# Mutating a minibinder against a Sphingomonas hemerythrin-like domain-containing protein

Target sequence: MSYPRLMRQHATIEALAADLLHIVQGPRCPEAAGATLRRLAMLIRDHHAEEERILSTTADLAARDRYDQAATAAMRDVVAQNEDWGAFVYRWCPGAIAADWPGFARAAQAMVADMHRRHAREIDILYSLGVHYGVLETAE

Starting binder sequence: LSRATIEELIERSPRPPDLWNAFQNLLDAEDSDDSDDSDEEEEENMDLFFEILDEYHARKKAAA

Predicted starting complex, target first:
Amino acid sequence: MSYPRLMRQHATIEALAADLLHIVQGPRCPEAAGATLRRLAMLIRDHHAEEERILSTTADLAARDRYDQAATAAMRDVVAQNEDWGAFVYRWCPGAIAADWPGFARAAQAMVADMHRRHAREIDILYSLGVHYGVLETAE
Amino acid sequence: LSRATIEELIERSPRPPDLWNAFQNLLDAEDSDDSDDSDEEEEENMDLFFEILDEYHARKKAAA
């Protein structure tokens, strides 16, 4: 696992999320939004799986040291992001996007804003633990 | 993944986060091969999941 790889995943996910926002800010196009969301779901799946591996590798070590608050915060963040993302993709299947385009546009904007905050928190907490314990390499 | 497997997963997973996690576990079980074809297979499985979920929501709405 490497820090640069995780940062490239952030950049790729955020770029596709920006594409989704561009789509929802333009003319109604549920098929394009749905296709983009499904591609985003694939990237987010891979990214979250990598983060769960970092958490499982570092949590016990951090809890035994003075970093138990950071380990608890990282665990809470991973659980919350999985729950929020699961609810989002369940809510916004293709039929739902088509039926409520303005609602989807608002939900997508909120989701992308939250994604940027989550990525920043991941860097501050989870990735910092990973680097500290040598789980994340700083060079590829 | 078959339609029947995904349909059963949807019926047995009452919470949206539980459904998403269960589907990810199914994808992980299917993705035991390291080939490049696994990305295309994952995309096909992801498309199938959303298609079936959409059909499920439509059936529940029609039944109400």
């Amino acid at each position: 696992m490497s820090y640069p790889r995780l940062m490239r995943q952030h950049a790729t996910i955020e770029a596709l999320a920006a594409d989704l926002l561009h789509i929802v800010q333009g003319p109604r196009c549920p098929e394009a939004a749905g296709a983009t969301l499904r591609r985003l779901a694939m990237l987010i799946r891979d990214h979250h799986a990598e983060e769960e591996r970092i958490l499982s590798t570092t949590a016990d070590l951090a809890a035994r040291d003075r970093y138990d608050q950071a380990a608890t915060a990282a665990m809470r963040d991973v659980v919350a992001q999985n729950e929020d993302w699961g609810a989002f993709v369940y809510r916004w299947c293709p039929g739902a996007i088509a039926a409520d385009w303005p609602g989807f546009a608002r939900a997508a904007q909120a989701m992308v804003a939250d994604m940027h905050r989550r990525h920043a928190r991941e860097i501050d907490i989870l990735y910092s633990l990973g680097v500290h314990y040598g789980v994340l390499e700083t060079a590829e | 993944l078959s339609r029947a497997t995904i349909e059963e997963l949807i019926e047995r997973s009452p919470r949206p986060p539980d459904l998403w996690n269960a589907f990810q576990n199914l994808l992980d079980a299917e993705d035991s091969d390291d080939s490049d074809d696994s990305d295309e297979e994952e995309e096909e499985n992801m498309d199938l999941f959303f298609e079936i979920l959409d059909e499920y929501h439509a059936r529940k709405k029609a039944a109400a």

All structures and outcomes here are computed predictions, untested by experiment.

## Trial 1: Pro17Leu/Glu42Asp/Asp47Ser/Phe50Gln

These mutations are predicted to weaken binding greatly, so the starting design remains the reference. The variant has no reliable pose to inspect. However, serine cannot reproduce binder Asp47's salt bridge to target Arg38, and polar glutamine may be a poor substitute for Phe50 against target Arg38 and Val89.

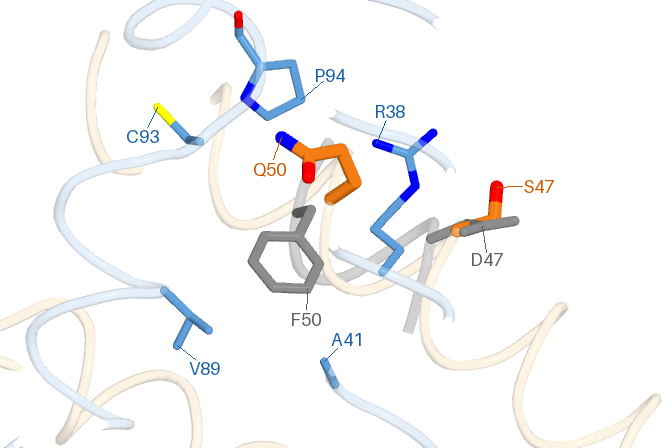
Phe50Gln and Asp47Ser overlaid on the reference pose, with old side chains gray, new ones orange and target residues, including Arg38 and Val89, blue. In every panel, a dashed line is a polar contact in that particular model; the description keeps to bonds found in a majority of the models.

## Trial 2: Gln24Phe/Glu42Arg/Glu43Ile/His57Gln

The modelled interaction gets stronger, and this variant becomes the reference. Binder Glu42 paired with target Arg45 but sat near the like charge of target Asp46; Arg42 instead forms a salt bridge with Asp46. Phe24 gives up a hydrogen bond to target Arg45 and packs against both it and target Met42, where binder Ile43 also offers a nonpolar surface. Gln57 trades packing for a hydrogen bond to the backbone of target Tyr90. No single mutation can take the credit.

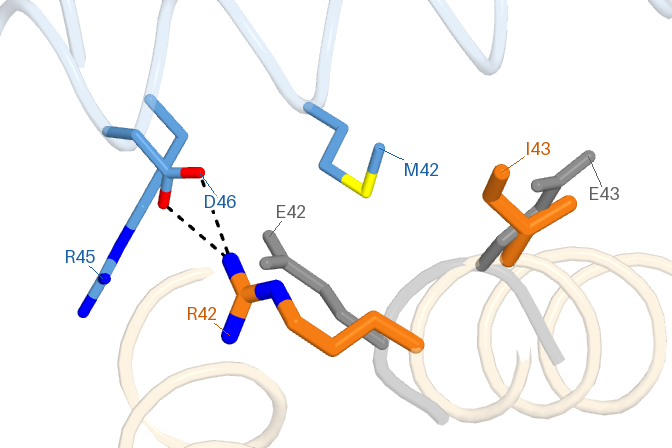
Glu42Arg and Glu43Ile beside target Met42, Arg45 and Asp46.

## Trial 3: Pro17His/Arg42Ile/Met46Trp/Gln57Val

Predicted affinity is much lower. Binder Ile42 loses the salt bridge to target Asp46, and Val57 cannot hydrogen-bond to target Tyr90. Binder Trp46 leans on target Arg45 instead of Arg38, and Asp47's bridge to Arg38 disappears. These losses probably outweigh His17's added contact with target Ala87.

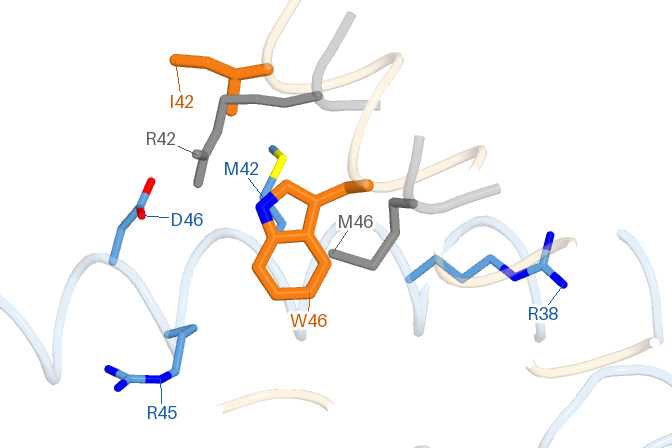
Met46Trp and Arg42Ile near target Arg38, Met42, Arg45 and Asp46.

## Trial 4: Phe24Gln/Asp54Ser

This pair is predicted to bind far more weakly. Binder Gln24 still touches target Arg45 but leaves Met42. Ser54 keeps the hydrogen bond to the backbone of target Gly95 but no longer rests on Cys93 and Pro94. Both mutations remove packing, and either could be responsible.

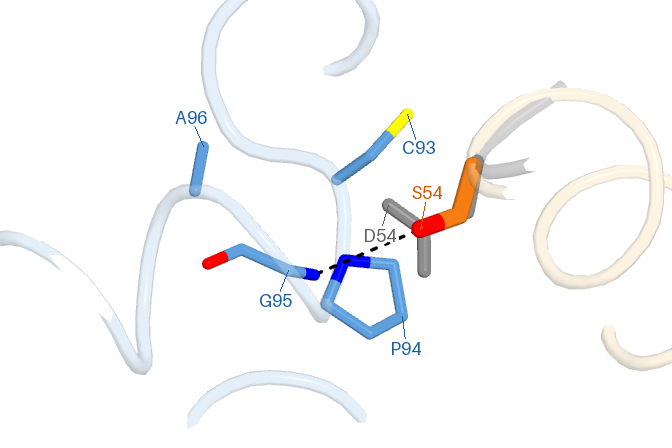
Asp54Ser beside target Cys93, Pro94 and Gly95.

## Trial 5: Phe24Met/Gln57Asn

By the model, this variant is less likely to bind. Binder Met24 reaches the same target residues as phenylalanine, though without a flat ring. The shorter Asn57 loses the hydrogen bond to target Tyr90, and binder Ile43 leaves target Met42. New polar contacts elsewhere apparently do not compensate.

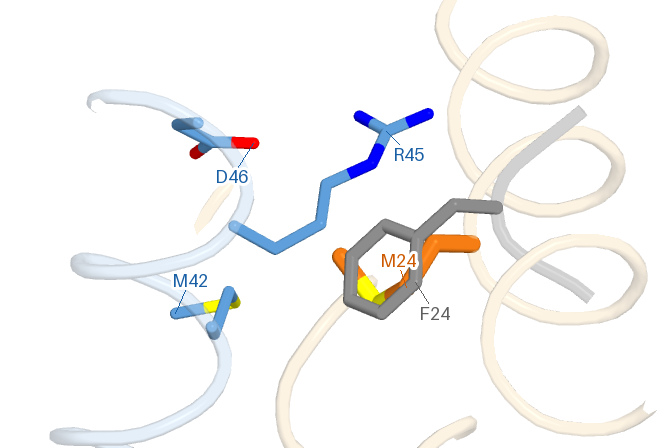
Phe24Met against target Met42 and Arg45.

## Trial 6: Glu7Arg/Asn25Asp/Asp39Glu/Phe50Met

Together these mutations are predicted to strengthen binding and are carried into the new reference. Only binder position 50 touches the target consistently, and methionine keeps phenylalanine's partners: Arg38, Val89 and Cys93. Its flexibility may improve the fit, and binder Pro16 now reaches target Ala87, but the contacts do not clearly explain the gain.

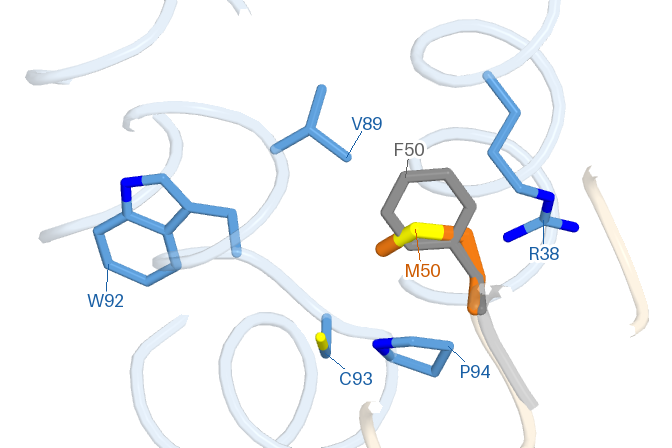
Phe50Met among target Arg38, Val89 and Cys93.

## Trial 7: Ile43Val/Met46Asp

The modelled interaction gets much weaker, with no dependable pose. In the reference, binder Ile43 and Met46 cover target Met42 and lie along Arg39 and Arg38, respectively. Valine shortens one side chain and aspartate puts a charge on the other, plausibly spoiling this nonpolar packing.

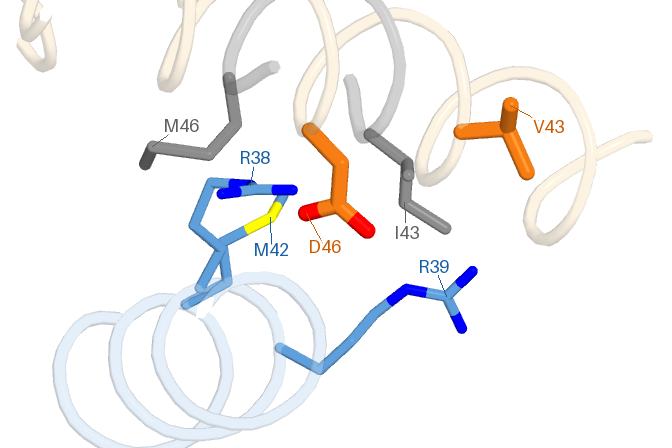
Met46Asp and Ile43Val overlaid on the reference pose near target Arg38, Arg39 and Met42.

## Trial 8: Pro17Gln/Phe24Ile/Met50Trp/Leu53Phe

Predicted affinity falls sharply, and the binder cannot be placed with confidence. Binder positions 50 and 53 both meet target Cys93 in the reference, so enlarging them together may crowd that spot. Ile24 also removes the ring that covered target Met42 and Arg45.

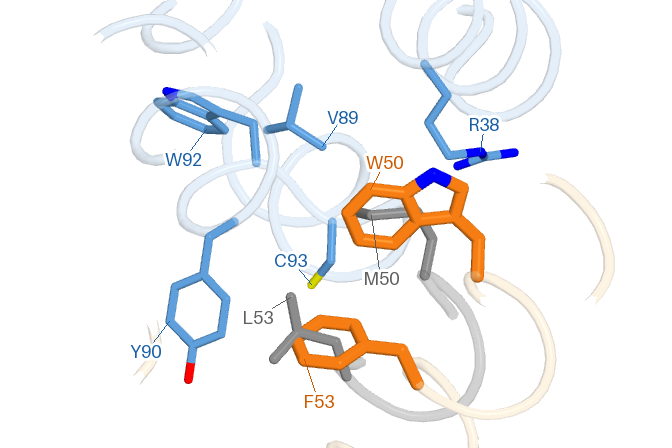
Met50Trp and Leu53Phe near target Val89, Tyr90 and Cys93.

## Trial 9: Trp20Tyr/Asn21Tyr/Phe24Gly/Leu53Ala

The model makes this variant far less likely to bind. Binder Tyr20 and Tyr21 hydrogen-bond to the target backbone at Ala41 and Asn82. However, Gly24 has no side chain to cover target Met42 and Arg45, and Ala53 falls short of target Cys93. The lost packing probably dominates.

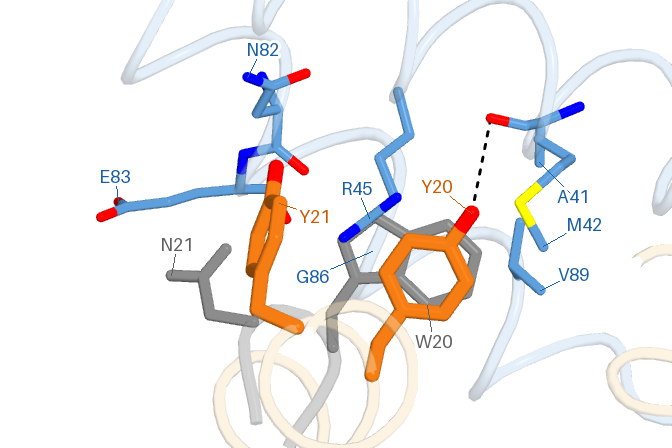
Trp20Tyr and Asn21Tyr near target Ala41, Asn82, Gly86 and Val89.

## Trial 10: Pro17Arg/Tyr56Asn

This pair is predicted to weaken binding. Binder Arg17 adds a salt bridge to target Glu83, while Asn56 loses only a glancing contact with target Tyr90. The contacts do not explain the decline; perhaps proline's rigidity helps shape the start of the binder's second helix.

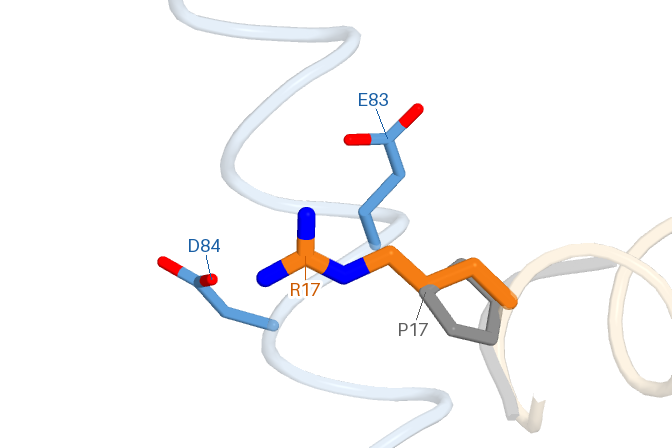
Pro17Arg beside target Glu83.

## Trial 11: Ser13Tyr/Phe24Trp

The variant is predicted to bind more tightly and becomes the reference. Binder Trp24 lays a larger ring on target Met42 and Arg45, and binder Asp28 gains a salt bridge to Arg45, although binder Arg42 now sits near that positive charge. Tyr13, in a binder loop, makes no lasting target contact, so tryptophan is the likelier contributor.

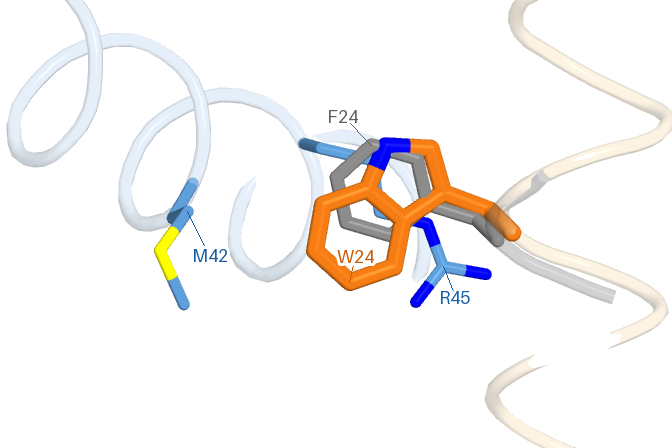
Phe24Trp against target Met42 and Arg45.

## Trial 12: Pro16Trp/Asp28Glu/Asp47Ser/Tyr56Phe

Predicted affinity is far lower. Binder Glu28 loses the salt bridge to target Arg45 despite keeping its charge, and Ser47 loses the one to target Arg38. Trp16 hydrogen-bonds to the backbone of target Gly86, but its bulk may displace its neighbours: binder Pro17, Leu19 and Trp20 each lose a contact.

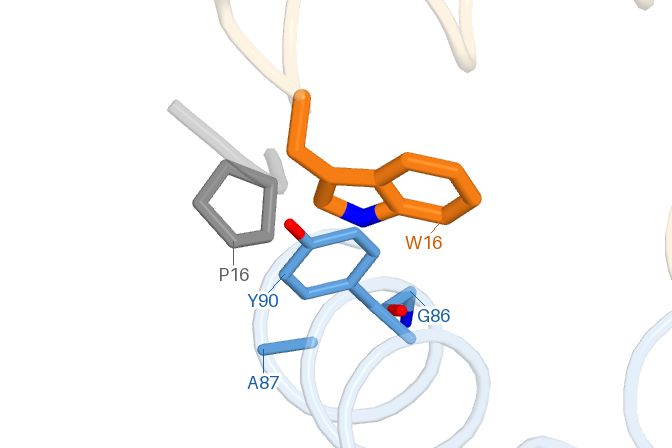
Pro16Trp beside target Gly86, Ala87 and Tyr90.

## Trial 13: Asp28Phe/Arg42Gln/Asp47Asn/Leu53Phe

These mutations are predicted to weaken binding severely, leaving no trustworthy pose. They neutralize the binder's partners for target Arg45, Asp46 and Arg38 all at once, a plausible cause, though the larger Phe53 may also contribute.

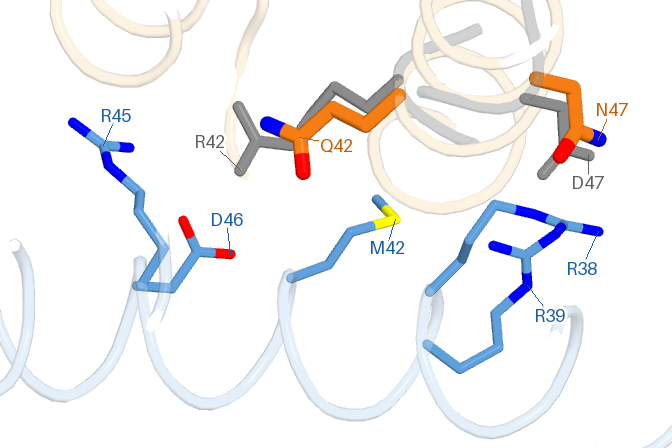
Arg42Gln and Asp47Asn overlaid on the reference pose near target Arg38, Arg45 and Asp46.

## Trial 14: Glu39Asp/Arg42Gln/Asp47Thr/Asp54His

Binding becomes much less likely, by the model. Binder Gln42 packs on target Met42 and Thr47 hydrogen-bonds to target Arg38, but neither can form its predecessor's salt bridge. His54 also loses the backbone hydrogen bond to target Gly95. Neutral contacts seem poor replacements for these charged ones.

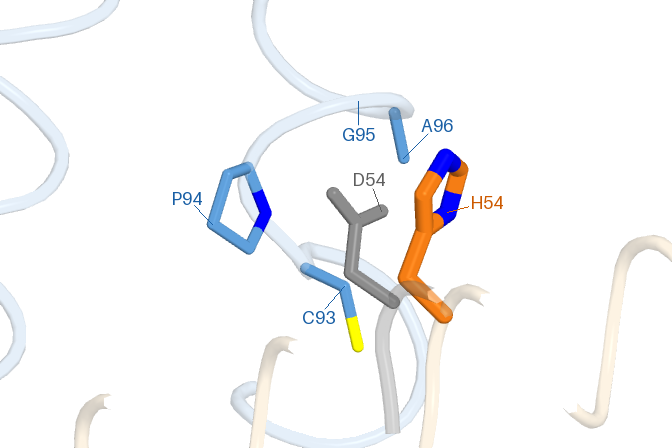
Asp54His beside target Cys93, Pro94 and Gly95.

## Trial 15: Leu19Ser/Trp20Met/Asn21Ser/Tyr56Trp

The modelled interaction is far weaker, and the pose is uncertain. In the reference, binder Trp20 covers target Ala41, Gly86 and Val89 and, like Asn21, hydrogen-bonds to target Asn82, while Leu19 rests on target Tyr90. Smaller side chains probably leave this surface poorly covered.

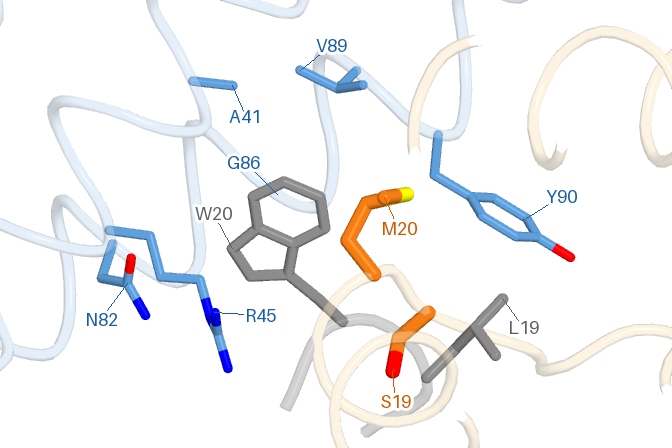
Trp20Met and Leu19Ser near target Asn82, Gly86, Val89 and Tyr90.

## Trial 16: Glu39Asp/Arg42Phe

This pair is predicted to bind much more weakly. Binder position 39 only grazes the target with either residue, which points to position 42. Phenylalanine there packs on target Met42 but forfeits the salt bridge to target Asp46, and binder Ile43 and Met46 each lose a contact.

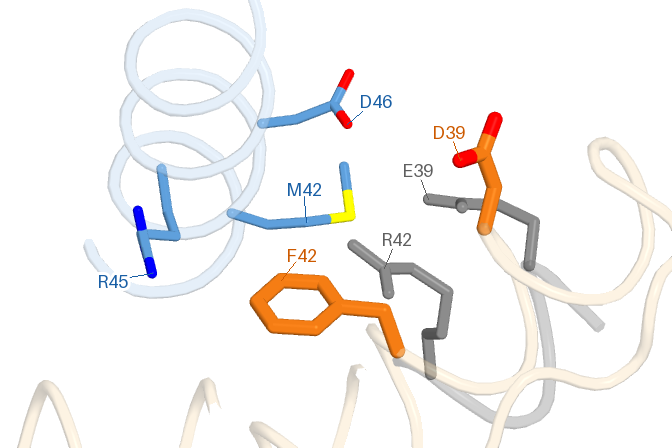
Arg42Phe and Glu39Asp near target Met42, Arg45 and Asp46.

## Trial 17: Leu19Trp/Asp28Trp/Leu53Phe/Gln57Ile

Predicted affinity drops steeply, with no credible pose. Binder positions 19, 53 and 57 all meet target Tyr90 in the reference, so the larger rings may crowd it. Ile57 cannot donate glutamine's hydrogen bond, and Trp28 cannot form a salt bridge with target Arg45.

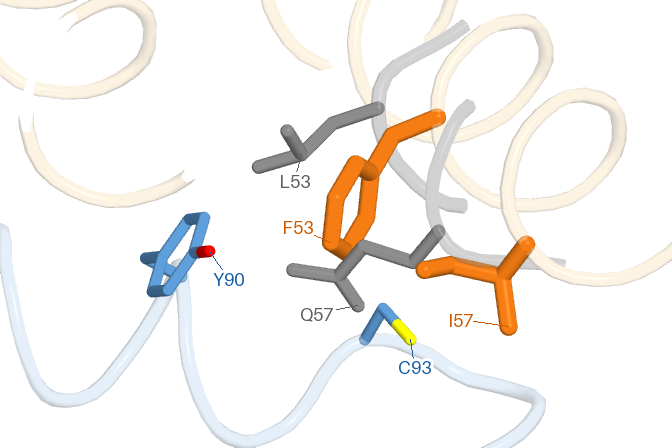
Leu53Phe and Gln57Ile beside target Tyr90 and Cys93.

## The final design

The best design is the reference from trial 11, which also carries the mutations of trials 2 and 6. It has a confidently modelled interface and is predicted to bind far more tightly than the starting design.

Final binder sequence: LSRATIRELIERYPRPPDLWNAFWDLLDAEDSDDSDDSEEERIENMDLFMEILDEYQARKKAAA

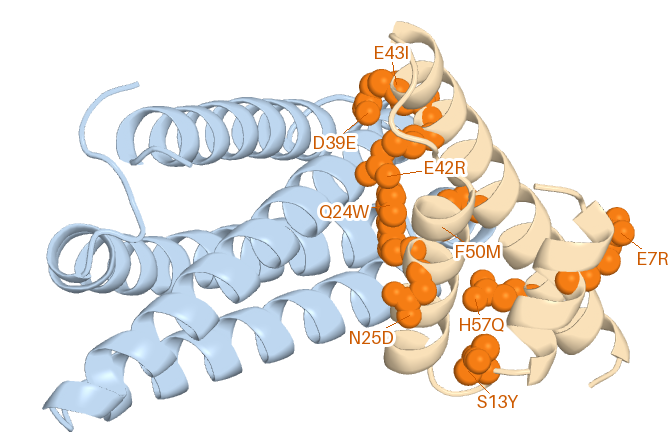
The final complex, with the target pale blue, the binder pale orange and side chains that differ from the start as orange spheres.

## What this target wants from a binder

The predictions favor broad packing from the binder's second and third helices. That means tryptophan at position 20 over target Gly86 and Val89, and an aromatic ring, preferably tryptophan, at 24 over target Met42 and Arg45. Medium-sized nonpolar side chains suit binder positions 19, 43, 46, 50 and 53, covering target Met42, Val89, Tyr90 and Cys93.

Around this packing, they favor matched charges: binder Asp28 with target Arg45, binder Arg42 with target Asp46, and binder Asp47 with target Arg38. Binder Asp54 and Gln57 add hydrogen bonds to the target backbone at Gly95 and Tyr90.

The predictions discourage neutralizing those charges, shrinking the packing residues, replacing binder Pro16 or Pro17, and putting phenylalanine at binder position 53. Because every trial combines mutations, each preference remains an inference.